# Designing a nanobody against RaiA

The target is ribosome-associated translation inhibitor RaiA from Ignavibacteriota, possibly a single domain of it: MIINVTARHFKAWPELHELVVDAANGFLKYNESITRTDIVLSEENDKFIEFTVHVNSHTFHGEATGADFDKALHGASDKIVAQLRKLKEKMTNHKGKDVPEFLG

The starting nanobody, numbered sequentially along its chain, is: QVQLVESGGALVQPGGSLRLSCAASGFISDVKALRWYRQAPGKEREWVAGMVVSSGKPSYEDSVKGRFTISRDDARNTVYLQMNSLKPEDTAVYYCNVYSRESYWGQGTQVTVSS

This is the structural model for those sequences.
């Protein structure tokens, strides 16, 4: 997998850089076919992390802000993991999804 | 309850050395990173050194490279910062930080480098 890290208008310190790369490598547990993950970091207001994950013909986006990069990382990572899980579910057929279940 | 307690801060002359310790008084599962931060008077807290647990490799802020060494003793639940060739600009309160699902902070230890 190719991993690109871009820090906008600041220099990411080495540990932050390594930590976000580690998180991206962790996405492979949910899909072995990931080819590239692009990572954008910003701290202009709150701390911000965005993942763009490329899997064959799919592209998944997950981003979050927080008071520190630890919170932003946790939030952004969870959003990617949720999307990767949904892709996995689509591959295993879904019962009754075409039938409306609720009025309102 | 997890508490992090830093120790080893002191007044030293320029060129001197100190070793800071950070002991954890509890269990933290799934530790991802171990770090040292510092805060000088009137400045924001800044990252100084860290170690991402998965790689085990240390990293350092540019101004402390070659002078500071982060290390750990898993058997004692302790993180260290060896500080050599200390300069007046290293004067600060030093905080240890442990990141897992959330960040845990110590209360800090004062390092003063002055003639």
């Amino acid at each position: 997998m190719i991993i690109n890290v871009t820090a906008r208008h600041f220099k990411a310190w080495p540990e932050l850089h390594e930590l976000v790369v580690d998180a991206a490598n962790g996405f492979l547990k949910y899909n072995e076919s990931i080819t590239r993950t692009d990572i954008v970091l910003s701290e202009e207001n709150d701390k911000f992390i965005e993942f763009t994950v490329h899997v064959n013909s799919h592209t998944f986006h997950g981003e979050a802000t927080g008071a520190d990069f630890d919170k932003a990382l946790h939030g952004a990572s969870d959003k990617i993991v949720a999307q990767l899980r949904k892709l996995k579910e689509k591959m295993t057929n879904h019962k009754g999804k075409d039938v409306p279940e609720f009025l309102g | 309850q997890v508490q992090l307690v830093e120790s080893g801060g002191a007044l030293v002359q320029p060129g001197g050395s100190l070793r800071l310790s950070c002991a954890a008084s509890g269990f933290i599962s799934d530790v991802k990173a171990l770090r040292w931060y510092r805060q000088a008077p009137g400045k924001e807290r800044e990252w100084v050194a860290g170690m991402v647990v998965s790689s085990g490799k240390p990293s350092y802020e540019d101004s402390v490279k070659g002078r500071f060494t982060i290390s750990r003793d898993d058997a004692r639940n302790t993180v260290y910062l060896q500080m050599n060739s200390l300069k007046p600009e290293d004067t600060a309160v030093y905080y240890c930080n442990v990141y897992s699902r959330e960040s845990y902070w110590g209360q800090g230890t004062q390092v003063t480098v002055s003639s």

Every structure and outcome here is a computer model's prediction, not a laboratory measurement.

## CDR2 and the other binding loops

What happens when the nanobody's CDR2 receives V52->G and K57->A together? The candidate ranks far lower than the starting design. V52 rests against the target's E18 and L19, while K57 only grazes E18, and after the replacements the model cannot place the binder reliably. Losing valine's nonpolar contact is a plausible cause, but the two effects cannot be separated.

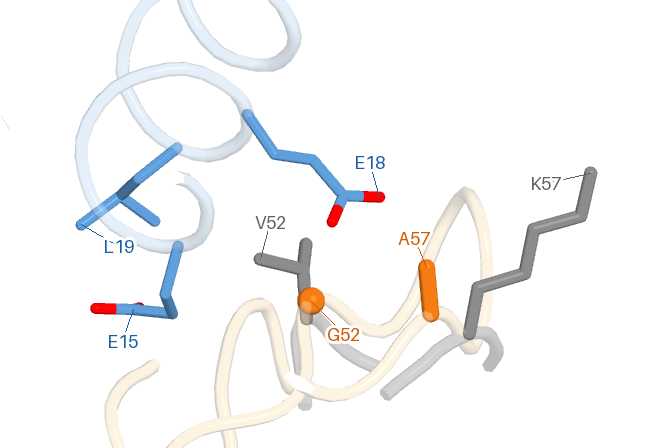
V52->G and K57->A near target E15, E18 and L19, with old side chains gray, new ones orange and target residues blue. The close-ups each come from a single predicted structure, whose polar contacts are dashed; the discussion ignores those that don't recur across predictions.

How does Y99->D in CDR3 fare? It ranks lower, so the starting design remains the running best. The tyrosine lies against target L19 and D70, whereas the aspartate version has no dependable binding position. A negative charge probably suits neither the nonpolar leucine nor the acidic D70.

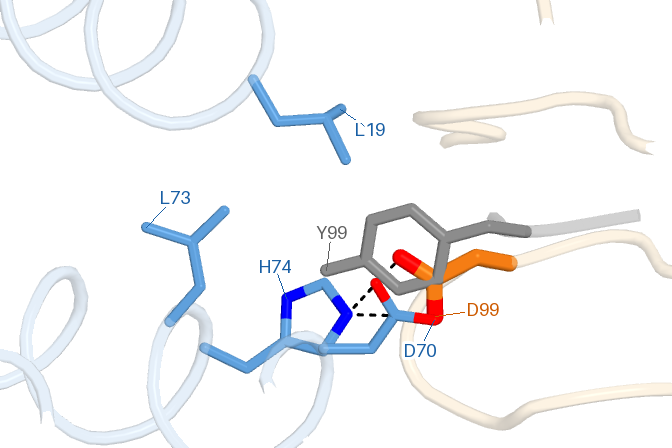
Y99->D with target L19, D70, L73 and H74.

Does K57->R in CDR2 make a difference? The ranking is about the same, and lysine stays. Both side chains are long and positively charged, and both only brush target E18.

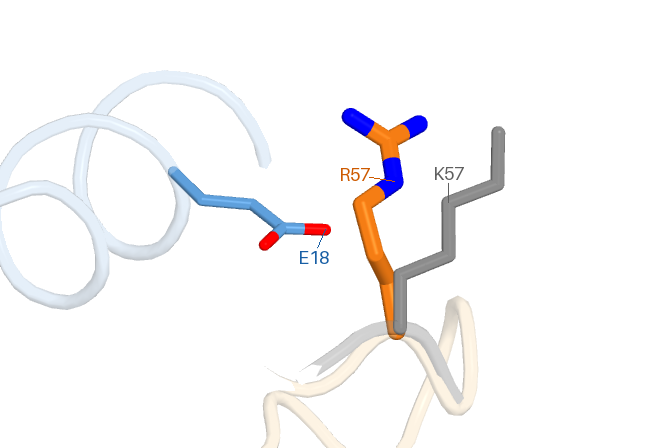
K57->R beside target E18.

What about S29->T in CDR1? This candidate ranks roughly level with the running best and is not kept. Neither residue makes lasting contact with the target, so the extra methyl group has little to act on.

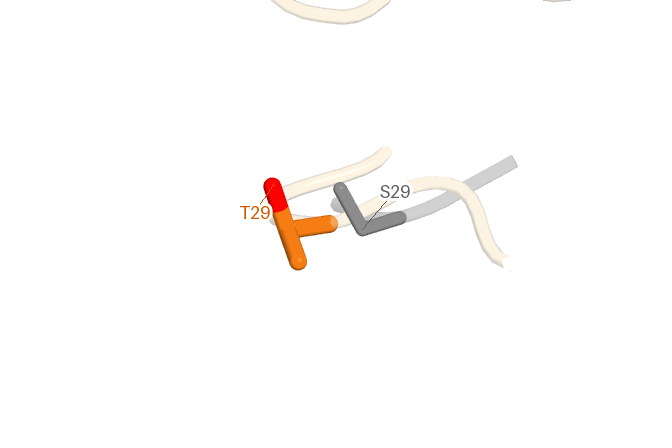
S29->T, with no target residue close enough to draw.

How does CDR3 respond to Y99->R? By the model, the candidate is less likely to bind. The tyrosine's contacts with target L19 and D70 give way to an uncertain placement. Arginine could in principle pair with D70, but opposite charge alone does not seem enough here.

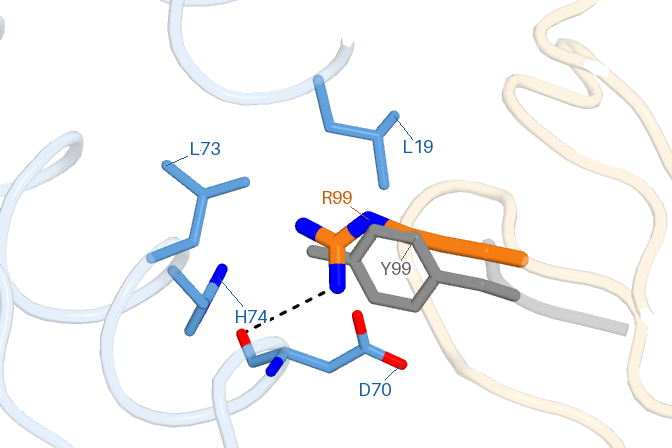
Y99->R with target L19, D70, L73 and H74.

What does S103->T do farther along CDR3? It ranks higher and becomes the running best. Serine and threonine each offer a hydroxyl group, and each hydrogen-bonds to target D70. Threonine's branching might steady the loop, but the contacts themselves do not explain the gain.

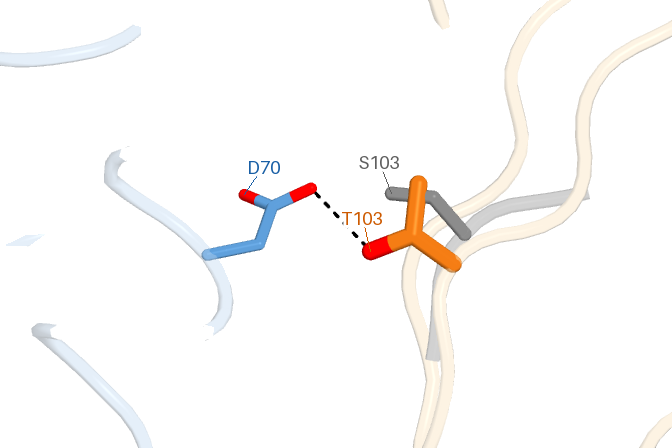
S103->T beside target D70.

With T103 in place, how does Y99->W compare? The candidate ranks far lower. Where tyrosine meets target L19 and D70, tryptophan leaves the model unsure how the proteins fit together. Its larger double ring may need more room than the site offers.

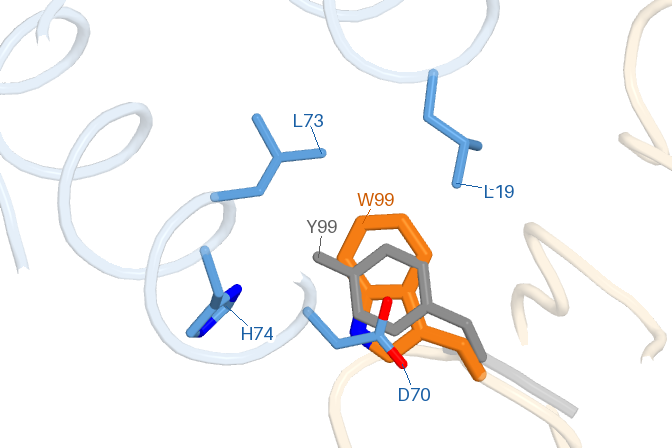
Y99->W with target L19, D70, L73 and H74.

What follows from S54->F in CDR2? The model finds this candidate much less likely to bind. Serine's hydrogen bond to target D22 is replaced by a ring lying against E18 and D22. The binder's Y99, S100 and R101 gain contacts with target H74, but its framework residue W47 loses W13, P14 and E15. A bulky nonpolar group among acids seems to shift the binder, at a cost the new contacts do not repay.

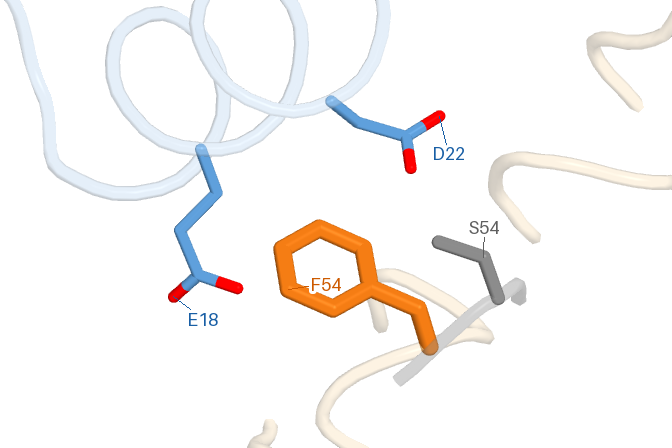
S54->F with target E18 and D22.

## CDR3 and the region facing target E15

What is the effect of Y99->G? The candidate ranks far higher and takes over as the running best. Glycine gives up the tyrosine's contact with target L19 and hardly reaches D70. Elsewhere in CDR3, however, R101 now rests on target H74, and T103 adds a hydrogen bond to D68. Removing the side chain probably gives the loop room or flexibility to settle against the target, so a residue that makes contacts can still be in the way.

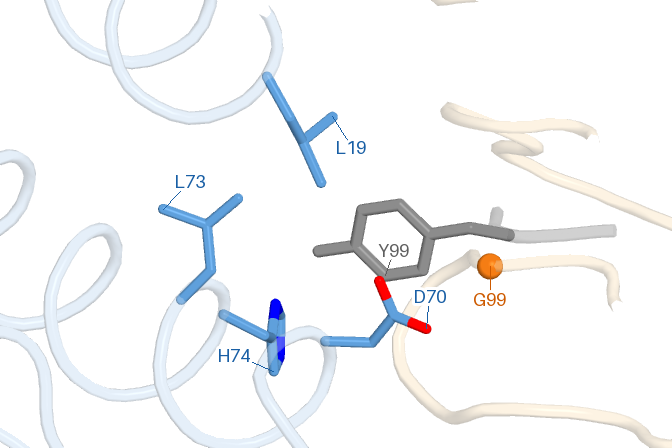
Y99->G with target L19, D70, L73 and H74.

How does G50->A in CDR2 turn out? It ranks far below the running best, which now carries G99 and T103. Glycine only skims target E15, while alanine presses against it. That glutamate also meets the binder's R35 and W47, so even one added methyl group may crowd the arrangement.

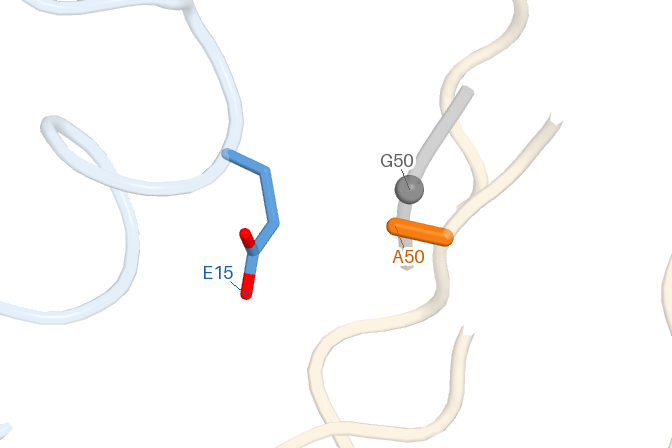
G50->A beside target E15.

Where does S100->Y in CDR3 land? Its ranking is much lower. Serine has only a faint contact with target D70, whereas tyrosine leans on H74. Aromatic rings often sit well against histidine, and the contacts give no clear reason for this drop.

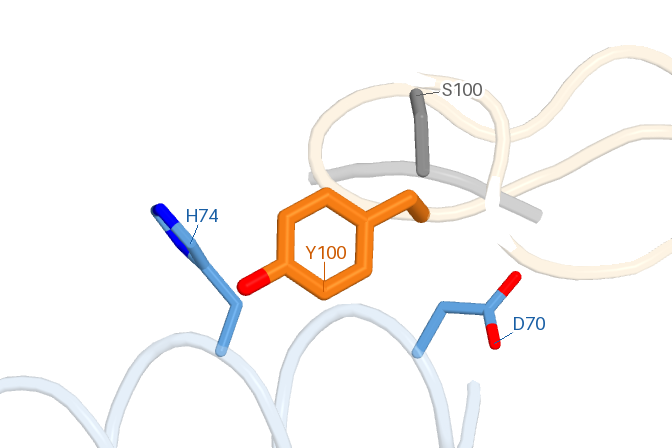
S100->Y with target D70 and H74.

What comes of A33->H in CDR1? By the model, binding becomes far less likely. Alanine lightly touches target E15 and L19, and histidine lightly touches E15 and D70. The larger change is in CDR3: S100 gains a hydrogen bond to target H74 and R101 a salt bridge to D78, but T103 loses its hydrogen bonds to D68 and D70. The bigger side chain appears to displace that loop.

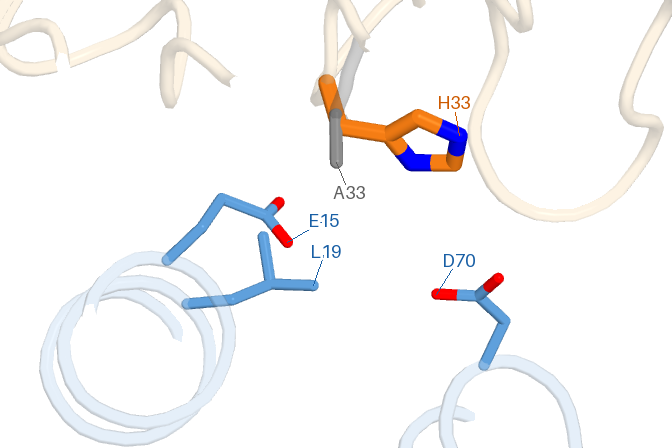
A33->H with target E15, L19 and D70.

How do G50->D and T103->S perform together? The pair ranks far lower. In the running best, G50 sits just within reach of target E15 and T103 bonds to D68 and D70, but the candidate has no reliable docking position. Crowding and charge repulsion between the new aspartate and E15 are plausible, though this candidate does not isolate either replacement.

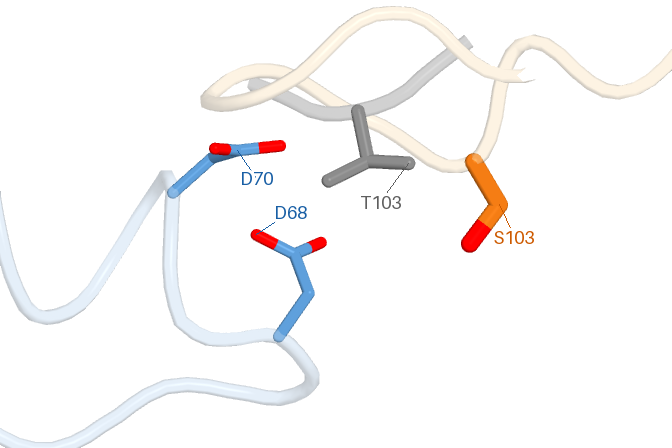
T103->S near target D68 and D70, with the variant laid onto the earlier design's pose.

And when S55->T in CDR2 accompanies T103->S? This candidate ranks higher, and both replacements enter the running best. By now S55 has no stable target contact, having hydrogen-bonded to E18 in the starting design, and T55 just reaches D22. S103 keeps the hydrogen bond to D70, lies against D68 and bonds to it through the backbone. The binder's K57 also settles against target E18. Neither replacement can take the credit alone, but serine is evidently workable at 103.

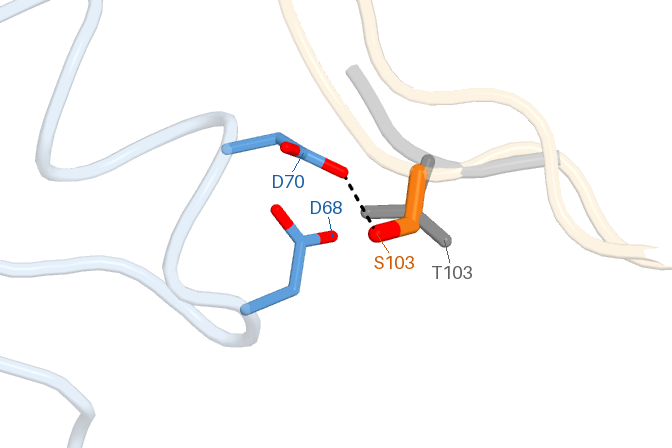
T103->S with target D68 and D70.

What happens with G99->F? The ranking falls a long way. Unlike glycine, phenylalanine makes broad contact with target L19, D70, L73 and H74, and the binder's W47 gains a hydrogen bond to E15. Yet S103 loses its hold on target D68, and S59 loses its hydrogen bond to the E15 backbone. The ring seems to fill space at the expense of its neighbours' contacts, consistent with the earlier gain from removing tyrosine.

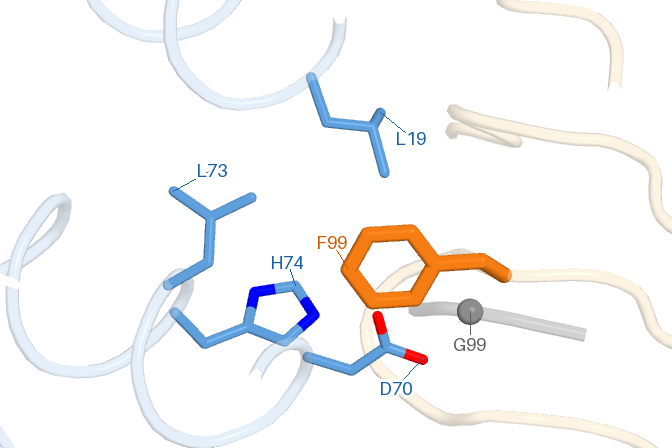
G99->F with target L19, D70, L73 and H74.

Does R101->Y in CDR3 change things? The candidate is about as likely to bind, by the model, and arginine is retained. Both residues lie against target H74. Each has a flat group that can rest on a histidine ring, which suggests that positive charge is not essential here.

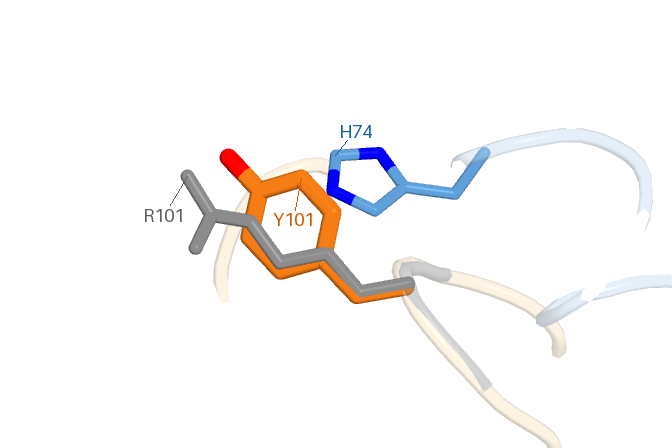
R101->Y beside target H74.

## Position 50 with CDR3 and CDR1

What do G50->S and E102->N do as a pair? They rank far lower than the running best. Serine moves up against target E15 and hydrogen-bonds to it, but the binder's W47 loses contact with W13, P14 and E15. In CDR3, N102 keeps glutamate's slight contacts with target D70 and K71 but not D68, and S103 draws closer to D70. Crowding at 50 would fit the alanine result, although E102->N may contribute.

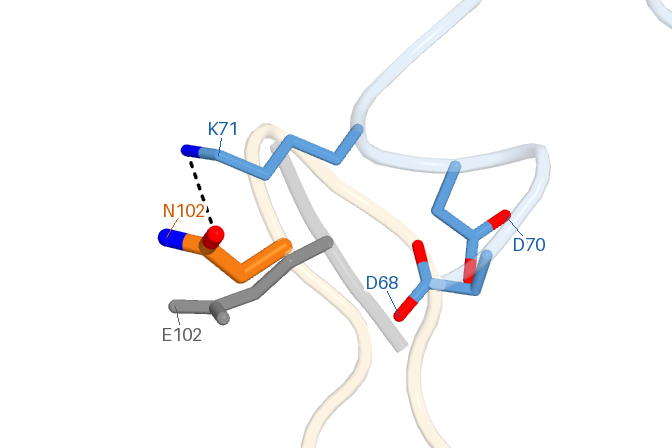
E102->N with target D68, D70 and K71.

How does K32->H in CDR1 fare alongside G50->P? The candidate ranks lower and is set aside. Lysine only brushes target L19, whereas histidine sits against L19 and D70 and hydrogen-bonds to D70. Proline makes firmer contact with E15 than glycine does, but the binder's W47 loses E15, and V52 loses E18 and D22. Proline may disturb the base of CDR2, though its effect cannot be separated from the histidine's.

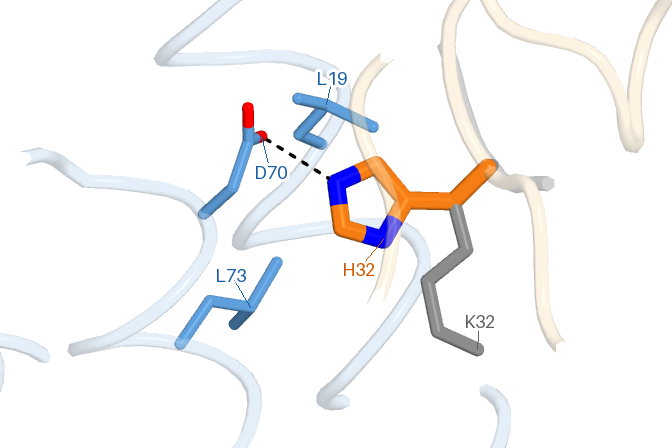
K32->H with target L19, D70 and L73.

## The overall best design

The best design differs from the start by S55->T and Y99->G, with position 103 back at serine. It ranks far higher than the starting nanobody, and the model is confident of its interface.

Its sequence is: QVQLVESGGALVQPGGSLRLSCAASGFISDVKALRWYRQAPGKEREWVAGMVVSTGKPSYEDSVKGRFTISRDDARNTVYLQMNSLKPEDTAVYYCNVGSRESYWGQGTQVTVSS

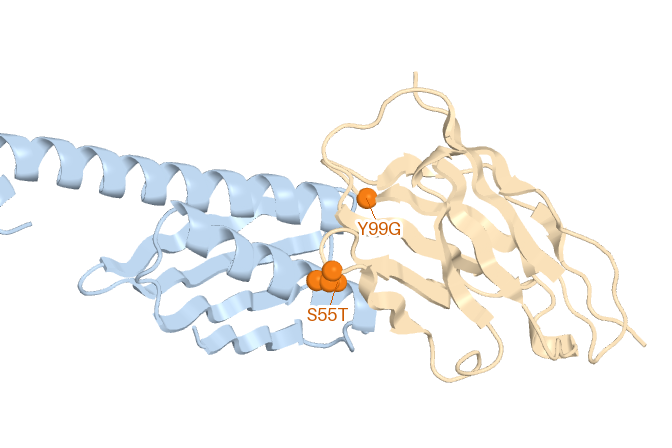
The whole final complex, with the target pale blue, the binder pale orange and side chains that differ from the start as orange spheres.

## What RaiA wants from a binder

The predictions favor polar and positively charged partners for this acidic, mostly helical site. The binder's R35 forms salt bridges with target E15 and D70, and K57 forms one with E18. Small hydroxyl-bearing residues supply hydrogen bonds: S54 to D22, S59 to the E15 backbone, and S103 to D70 and, through its own backbone, D68. Threonine also serves at 103.

Nonpolar contact comes from the binder's W47 against target W13, P14 and E15, from V52 against E18, L19 and D22, and from A33 against L19. Position 101 accepts arginine or tyrosine against target H74. R35, W47 and S59 are never replaced, so their importance is inferred from contacts alone.

The model also favors leaving room. Glycine is the preferred residue tried at binder position 99, and every candidate that replaces G50 ranks lower, though only alanine is tested alone. The predictions argue against bulky rings at 33, 54, 99 and 100, and against charge at 99. Above all, they disfavor new contacts that come at the cost of W47's seat on the target or CDR3's hold on D68 and D70.